A binder at this site on bacterial guanylate kinase had to solve two chemical problems at once. The exposed edge of a β-strand offered backbone groups for hydrogen bonding, while the neighbouring helix presented nonpolar side chains bordered by lysines. All structures and effects on binding described here were computed rather than measured.

The target sequence was: MKKGRLIVISAPSGTGKSTVVRKLCERMPELEHSISSTTRSKRPGEVQGVHYDFISDAEFQKRKNAGYFLECAQVHGASYGTPKNEIEKMLAQGKNILMDIDVQGGMQVKKNVPDAIMIFLLPPNMNVLEERLRRRGTDREEDVKTRLENANEELSYQDRYEHCFVNDDLEKTLSALQMVLKKYAHSNS

The starting minibinder was: EEEELSLEELKEEFEELSKEQKEKGVMEMKLYPDGRPFIVTRPDADLKALERAMDLGRRIRRKLRQ

Structure prediction before any mutation:
Amino acid sequence: MKKGRLIVISAPSGTGKSTVVRKLCERMPELEHSISSTTRSKRPGEVQGVHYDFISDAEFQKRKNAGYFLECAQVHGASYGTPKNEIEKMLAQGKNILMDIDVQGGMQVKKNVPDAIMIFLLPPNMNVLEERLRRRGTDREEDVKTRLENANEELSYQDRYEHCFVNDDLEKTLSALQMVLKKYAHSNS
Amino acid sequence: EEEELSLEELKEEFEELSKEQKEKGVMEMKLYPDGRPFIVTRPDADLKALERAMDLGRRIRRKLRQ
């Protein structure tokens, strides 16, 4: 049986990665979406085992020390990690897996799985990103400056990814992603 | 099966497509000094051209890994 491929998608905050990932999985039901473990609190509408595996800080650290995670990252004071054994099982079954993770996790995956397909989403331009980051609840200039600096840092990783897609028109972005992912799914390299 | 092009032949085809896409302004294609390909796709890119760019880029990366 031919092994499946691991696909990493990353993006700076404000680029719309969550919407793209959700819609992409709806269009490509053959594409598996990995479920991360996280230490952040479950939000209204989220379901254990569907959106995340919500676990305590202590349990996260225990699993991390036992080598359970393929990648781990801290984002806004919470930990996120991807279970290695579930990923390996799905790949062995020939399933292609989409991981929507940050650049920290993406670099770990590429190091450990060199044939992972690395995709990065870009905002249409920096002005659009800045407008999205200036949402009504974040109008203080120092807060906006910090978010822009973080976004610029994340953008500096784009050349570590194999393919970038500018996410402006959602439908066109999804069509292009589908075509590229279908091509990779039929490739042995 | 697929045509087996050399790394230099793949780079030449990548650069030729890059020149064509530069005039259209909807896809940026580069080779870094170490030979790694890089593709930025805008929403209006022709999907057939994107498919060719992606295929060339994948094959170049494979050759670079030996």

The binder's second strand paired with the target's Cys164 and Val166, and its second helix lay against the target's Ala176, Met179, Val180, Lys183 and Tyr184. Below, residues numbered above 100 belong to the target, as does Arg5, and all others belong to the binder. Each trial began from the working design, meaning the best so far.

In the first trial, replacing leucine 50 with phenylalanine and arginine 61 with histidine seemed to diminish predicted affinity greatly. These helix residues had done different jobs: Leu50 rested against Ala176, Met179 and Val180, while Arg61 touched Glu162 and hydrogen-bonded to Tyr184. The variant could not be placed reliably on the target, and either replacement might have been responsible.

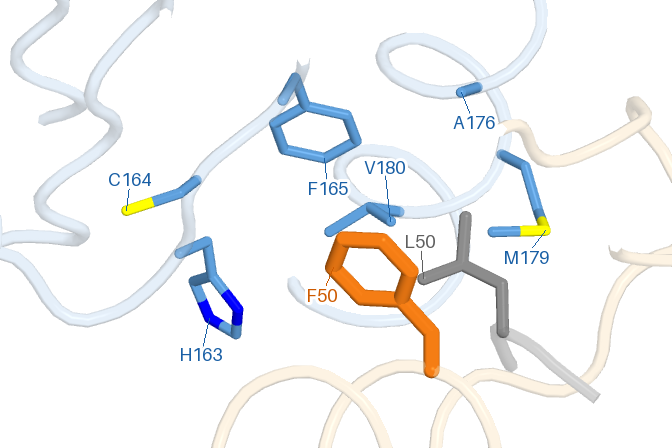
Leucine 50 to phenylalanine, with the old side chain gray, the new one orange and target residues, including Ala176, Met179 and Val180, blue. These views use one predicted model apiece and draw its polar contacts as dashes; some don't hold up in repeat predictions, and the text doesn't count them.

Tyrosine 32 to aspartate with isoleucine 39 to glutamine brought no predicted change from the working design. Tyr32, on the first strand, had touched Asp159, whereas Asp32 found no steady partner, and Arg36 and Phe38 also let go of Asp159. Gln39 kept the backbone hydrogen bond to Cys164 and added one to Glu162, so losses and gains may have offset each other.

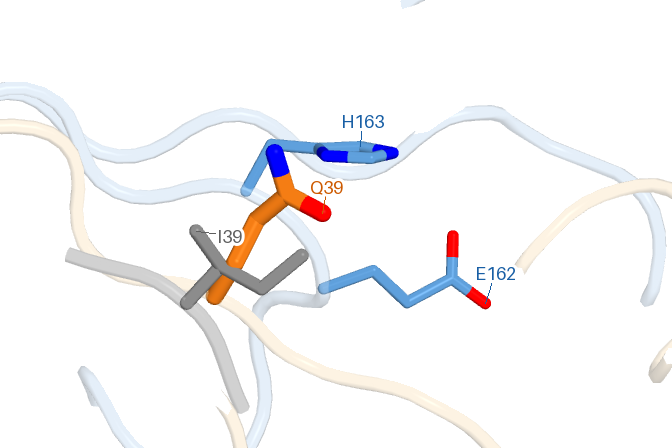
Isoleucine 39 to glutamine, beside the target's Glu162 and His163.

In the variant carrying arginine 36 to tyrosine and leucine 50 to isoleucine, modelled recognition of the target was far poorer. No dependable arrangement of the complex emerged. Tyrosine may have disrupted Arg36's hydrogen bond to the Asp159 backbone, or β-branched isoleucine may have suited the helix less than leucine.

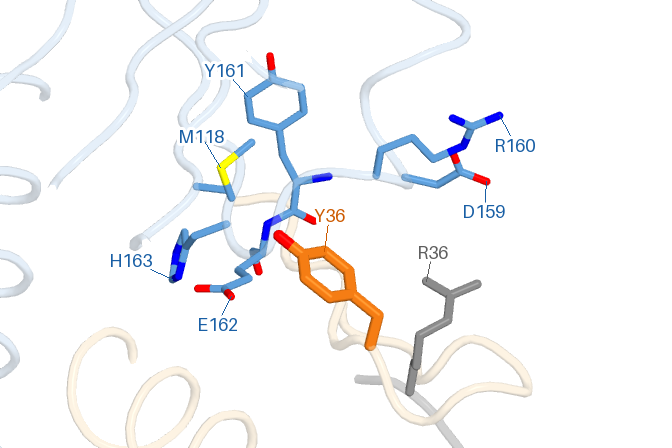
Arginine 36 to tyrosine, laid onto the earlier design's pose, near the target's Asp159, Arg160 and Tyr161.

Arginine 65 to lysine appeared to leave predicted binding unaffected. Arg65, in the binder's tail, had only grazed Ser189, and lysine kept the charge without making a lasting contact. There was probably little to lose so far out on the rim.

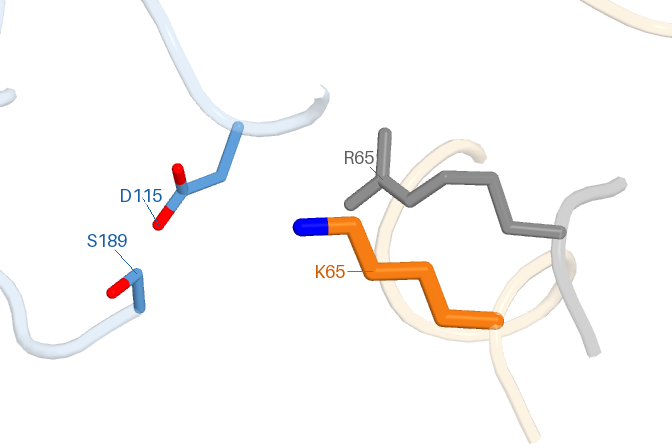
Arginine 65 to lysine, with the target's Asp115 and Ser189.

The model estimated that leucine 50 to phenylalanine, on its own, diminished binding greatly. Leucine's fit against Ala176, Met179 and Val180 gave way to an uncertain placement of the whole binder. This replacement was therefore enough to account for the first trial, probably because a large, rigid ring fitted poorly between the helices.

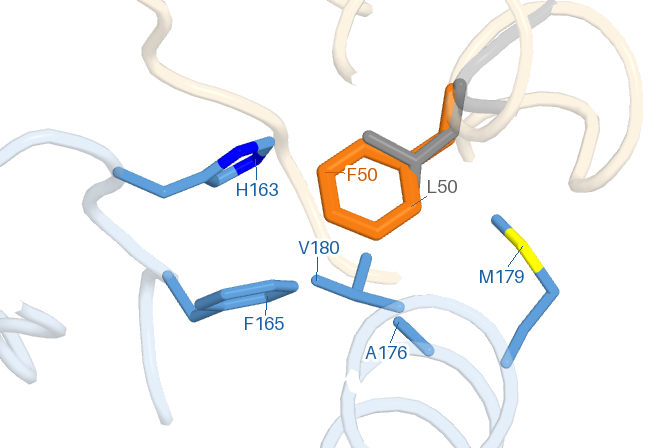
Leucine 50 to phenylalanine, laid onto the earlier design's pose, with the target's Phe165, Ala176, Met179 and Val180.

Phenylalanine 38 to tyrosine with threonine 41 to alanine was predicted to be far worse than the working design. Phe38 had leaned on Gln158, Asp159 and Cys164, while Thr41 touched Phe165 and made backbone bonds to Cys164 and Val166. The model could not settle on a bound position. The added hydroxyl may have been hard to accommodate, or alanine, which favours strands less than threonine does, may have loosened the pairing.

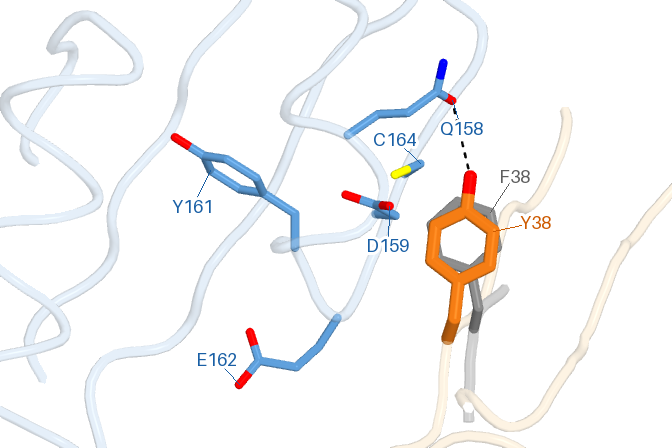
Phenylalanine 38 to tyrosine, among the target's Gln158, Asp159 and Cys164.

Isoleucine 39 to valine with arginine 62 to glutamate seemed to leave computed affinity intact. Valine, also β-branched, preserved the backbone bond to Cys164. On the helix, Arg62 had merely brushed Ser189, and Glu62 had no stable contact, which probably explained why the charge reversal was tolerated.

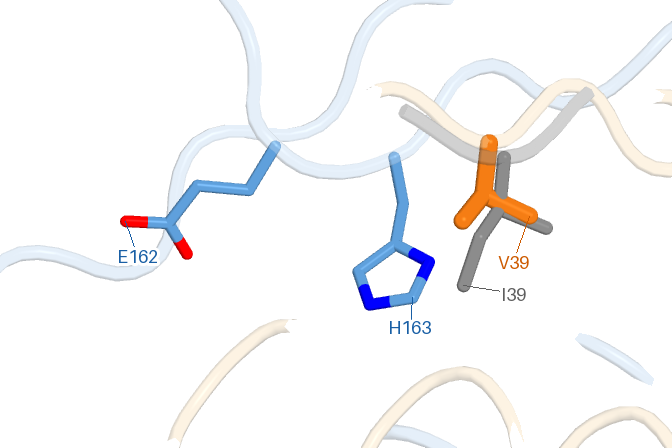
Isoleucine 39 to valine, next to the target's Glu162 and His163.

Arginine 58 to glutamate was a predicted improvement on the working design. Arg58, late in the second helix, had lain against Tyr184 and Ser187, whereas Glu58 only skimmed Tyr184. Direct contacts did not explain the gain, although a negative charge may have been more welcome near the target's Arg5. Glu58 was carried forward.

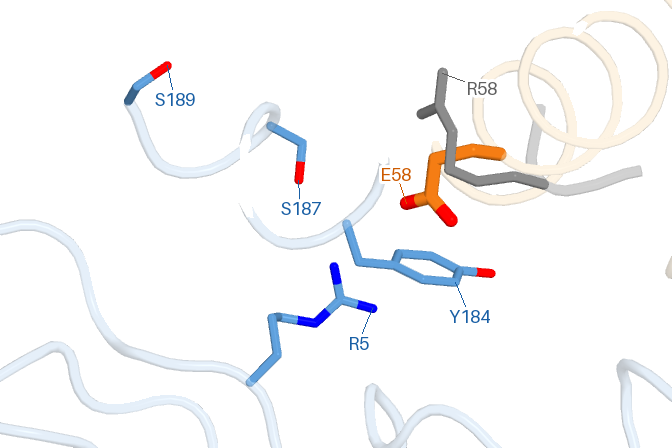
Arginine 58 to glutamate, with the target's Arg5, Tyr184 and Ser187.

With glutamate 51 replaced by proline, modelled recognition was poorer. Glu51 had touched Met179, and Pro51 touched both Met179 and Lys183. Leu47 gained Met179 as Met54 lost it, and Glu58 formed a salt bridge with Arg5. Proline lacks a backbone amide hydrogen and may have distorted the helix, and it also removed a negative charge beside Lys183.

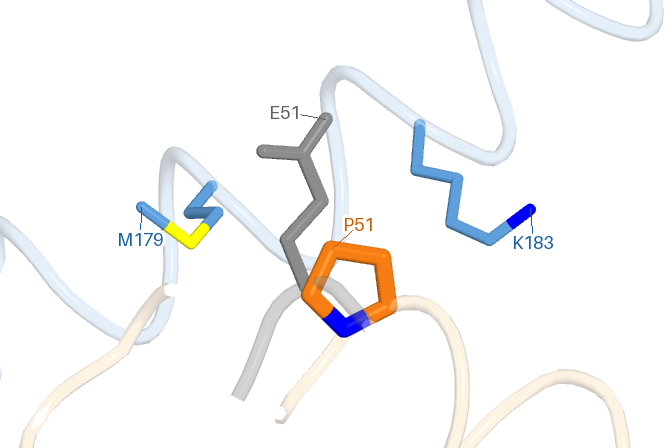
Glutamate 51 to proline, facing the target's Met179 and Lys183.

Leucine 50 to phenylalanine, now modelled alongside Glu58, appeared to impair binding. Leucine had contacted Met179 and Val180, but the ring sat against Phe165 and Val180. Thr41 lost Phe165, Phe38 lost Tyr161, and Leu47 shifted from Ala176 to Met179, suggesting that the extra bulk displaced its neighbours.

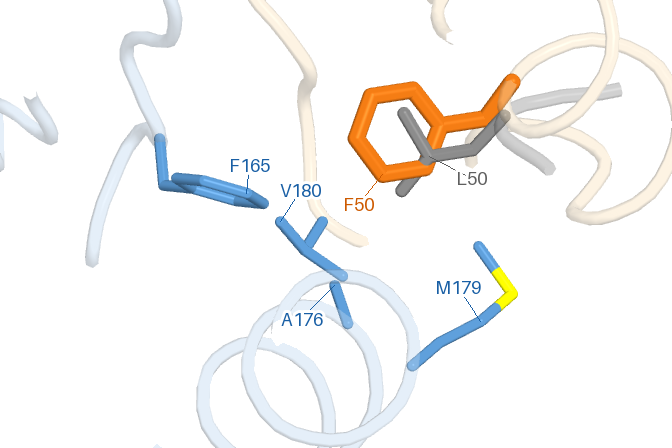
Leucine 50 to phenylalanine, among the target's Phe165, Ala176, Met179 and Val180.

The model estimated that phenylalanine 38 to isoleucine boosted binding greatly. The ring had touched Gln158, Tyr161 and Cys164, while isoleucine touched only Asp159. Elsewhere, Leu47 reached Ser175 and Met54 reached His163, though Arg61 lost its hydrogen bond to Tyr184. Removing the ring may have let the whole binder seat better, despite the smaller local contact. Ile38 joined the working design.

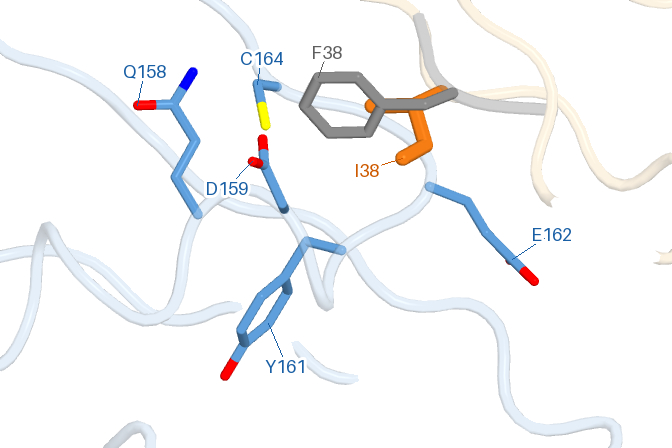
Phenylalanine 38 to isoleucine, with the target's Gln158, Asp159, Tyr161 and Cys164.

Proline 37 to phenylalanine with arginine 42 to tyrosine was predicted to be better than the working design. Pro37 had grazed Glu162, and Phe37 extended this light touch to His163 and Tyr184. In the loop after the strand, Tyr42 lay against Val166, as arginine had. Freeing the strand of proline or giving Val166 an aromatic neighbour could have helped, but neither was tested alone. Both were kept.

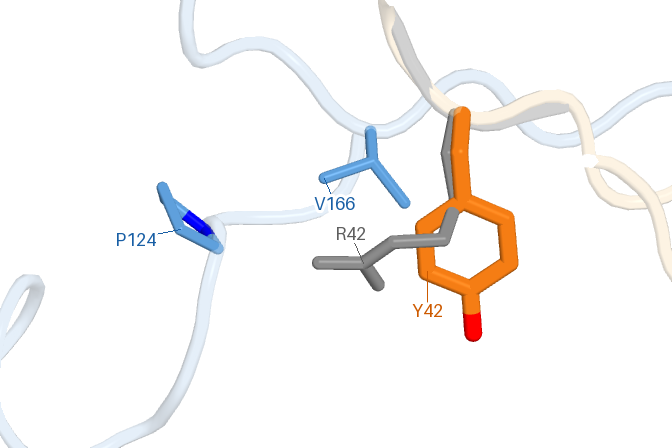
Arginine 42 to tyrosine, beside the target's Pro124 and Val166.

Methionine 54 to leucine seemed to leave predicted affinity intact. This helix position retained Val180, Lys183 and Tyr184 but gave up His163 and Met179. Meanwhile Leu50 regained Ala176 and Glu58 hydrogen-bonded to Tyr184. A shorter hydrophobic side chain apparently sufficed, but Met54 stayed.

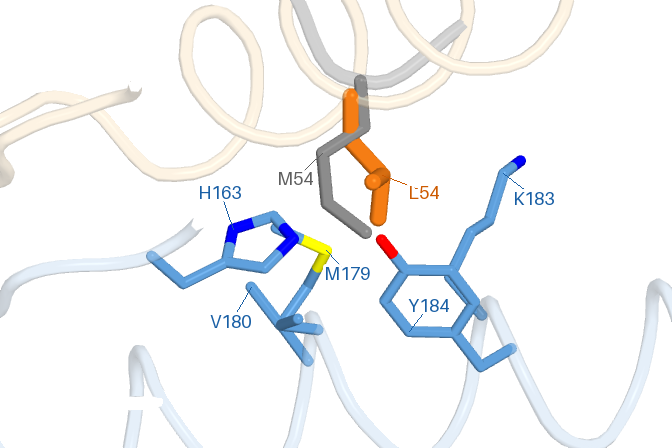
Methionine 54 to leucine, with the target's His163, Met179, Val180, Lys183 and Tyr184.

Isoleucine 39 to arginine with methionine 54 to glutamine was a large predicted regression. Arg39 kept the backbone bonds to Glu162 and Cys164 and added a hydrogen bond to His163, and Arg61 formed a salt bridge with Glu162. Gln54, however, retained only Val180 from methionine's broad footprint. A polar amide on this largely nonpolar patch was the likelier cause, though the pairing left that unproven.

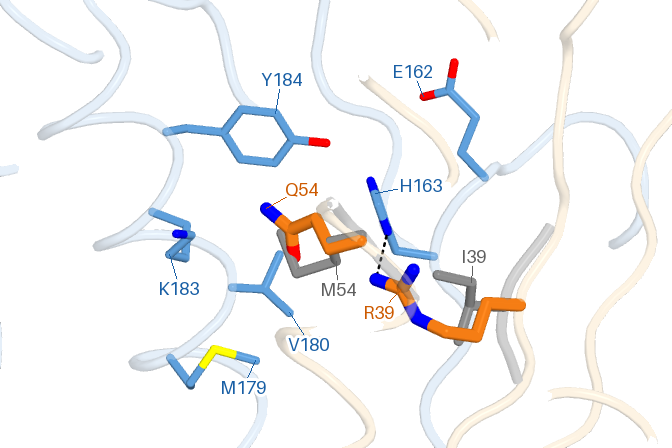
Methionine 54 to glutamine and isoleucine 39 to arginine, with the target's Glu162, His163, Val180 and Tyr184.

In the valine 40 to phenylalanine variant, computed recognition was poorer. Valine had rested on Cys164, and the ring kept that contact while reaching Leu122. Ile39 also gained His163. The added contacts did not explain the decline, but a bulky ring may have strained the paired strands.

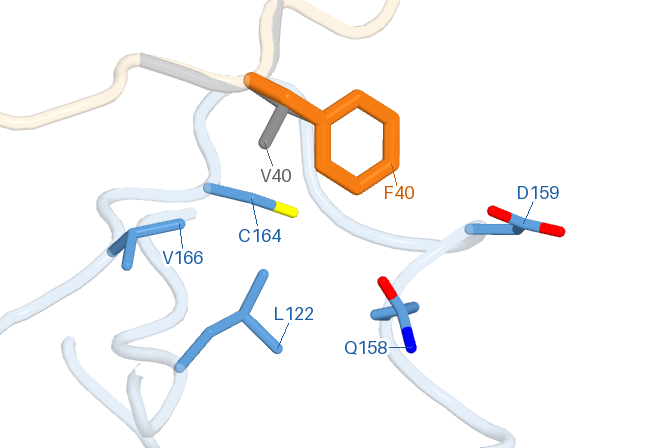
Valine 40 to phenylalanine, near the target's Leu122, Cys164 and Val166.

Isoleucine 38 to methionine appeared to leave modelled binding unaffected. Methionine touched Gln158 and Cys164 as well as Asp159, much as the starting phenylalanine had. This suggested that isoleucine's advantage had come from shedding the rigid ring rather than from β-branching. Ile38 was retained.

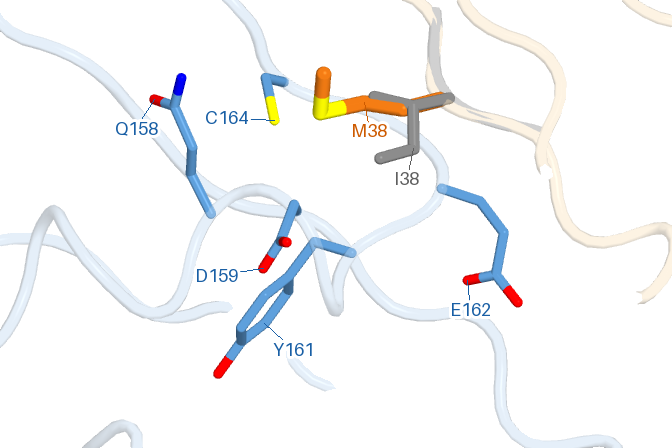
Isoleucine 38 to methionine, with the target's Gln158, Asp159 and Cys164.

The model estimated that isoleucine 39 to asparagine with leucine 50 to methionine diminished binding greatly. Asn39 kept the backbone bonds and hydrogen-bonded to His163. Met50 held Met179 but traded Val180 for Phe165 and Ala176, while Glu51 lost Met179 and Asp55 formed a salt bridge with Lys183. Methionine may have shifted the helix, or asparagine, a poor strand former, may have weakened the strand.

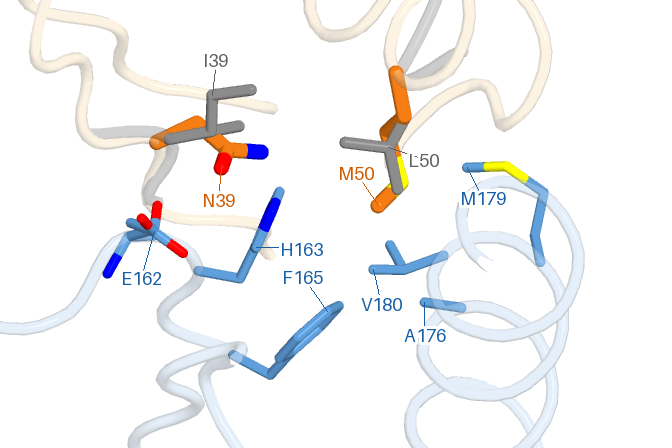
Leucine 50 to methionine and isoleucine 39 to asparagine, with the target's His163, Phe165, Ala176, Met179 and Val180.

The best design overall combined proline 37 to phenylalanine, phenylalanine 38 to isoleucine, arginine 42 to tyrosine and arginine 58 to glutamate. It was predicted to bind far better than the starting design, with a confidently modelled interface.

Its sequence was: EEEELSLEELKEEFEELSKEQKEKGVMEMKLYPDGRFIIVTYPDADLKALERAMDLGERIRRKLRQ

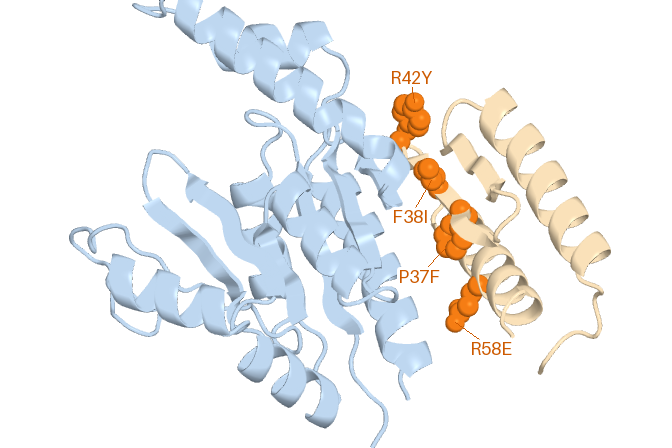
The whole final complex, with the target pale blue, the binder pale orange and side chains that differ from the start as orange spheres.

The predictions favoured a binder strand whose Ile39 and Thr41 paired through the backbone with the target's Glu162, Cys164 and Val166. Along it, they preferred isoleucine or methionine to phenylalanine at 38, and valine to phenylalanine at 40, while Phe37 and Tyr42 helped as a pair. Position 39 accepted valine or glutamine, but arginine and asparagine appeared only in much poorer double variants.

On the binder's helix, the predictions favoured leucine at 50 and methionine or leucine at 54, covering the target's nonpolar patch around Val180. Acidic residues suited the borders, with Asp44 bridging to Lys172, Glu51 bridging to Lys183, and glutamate preferred to arginine at 58. The replacements to avoid were phenylalanine at 38, 40 or 50, proline at 51 and, less certainly, a polar side chain at 54. Throughout, good fit seemed to matter more than added contact.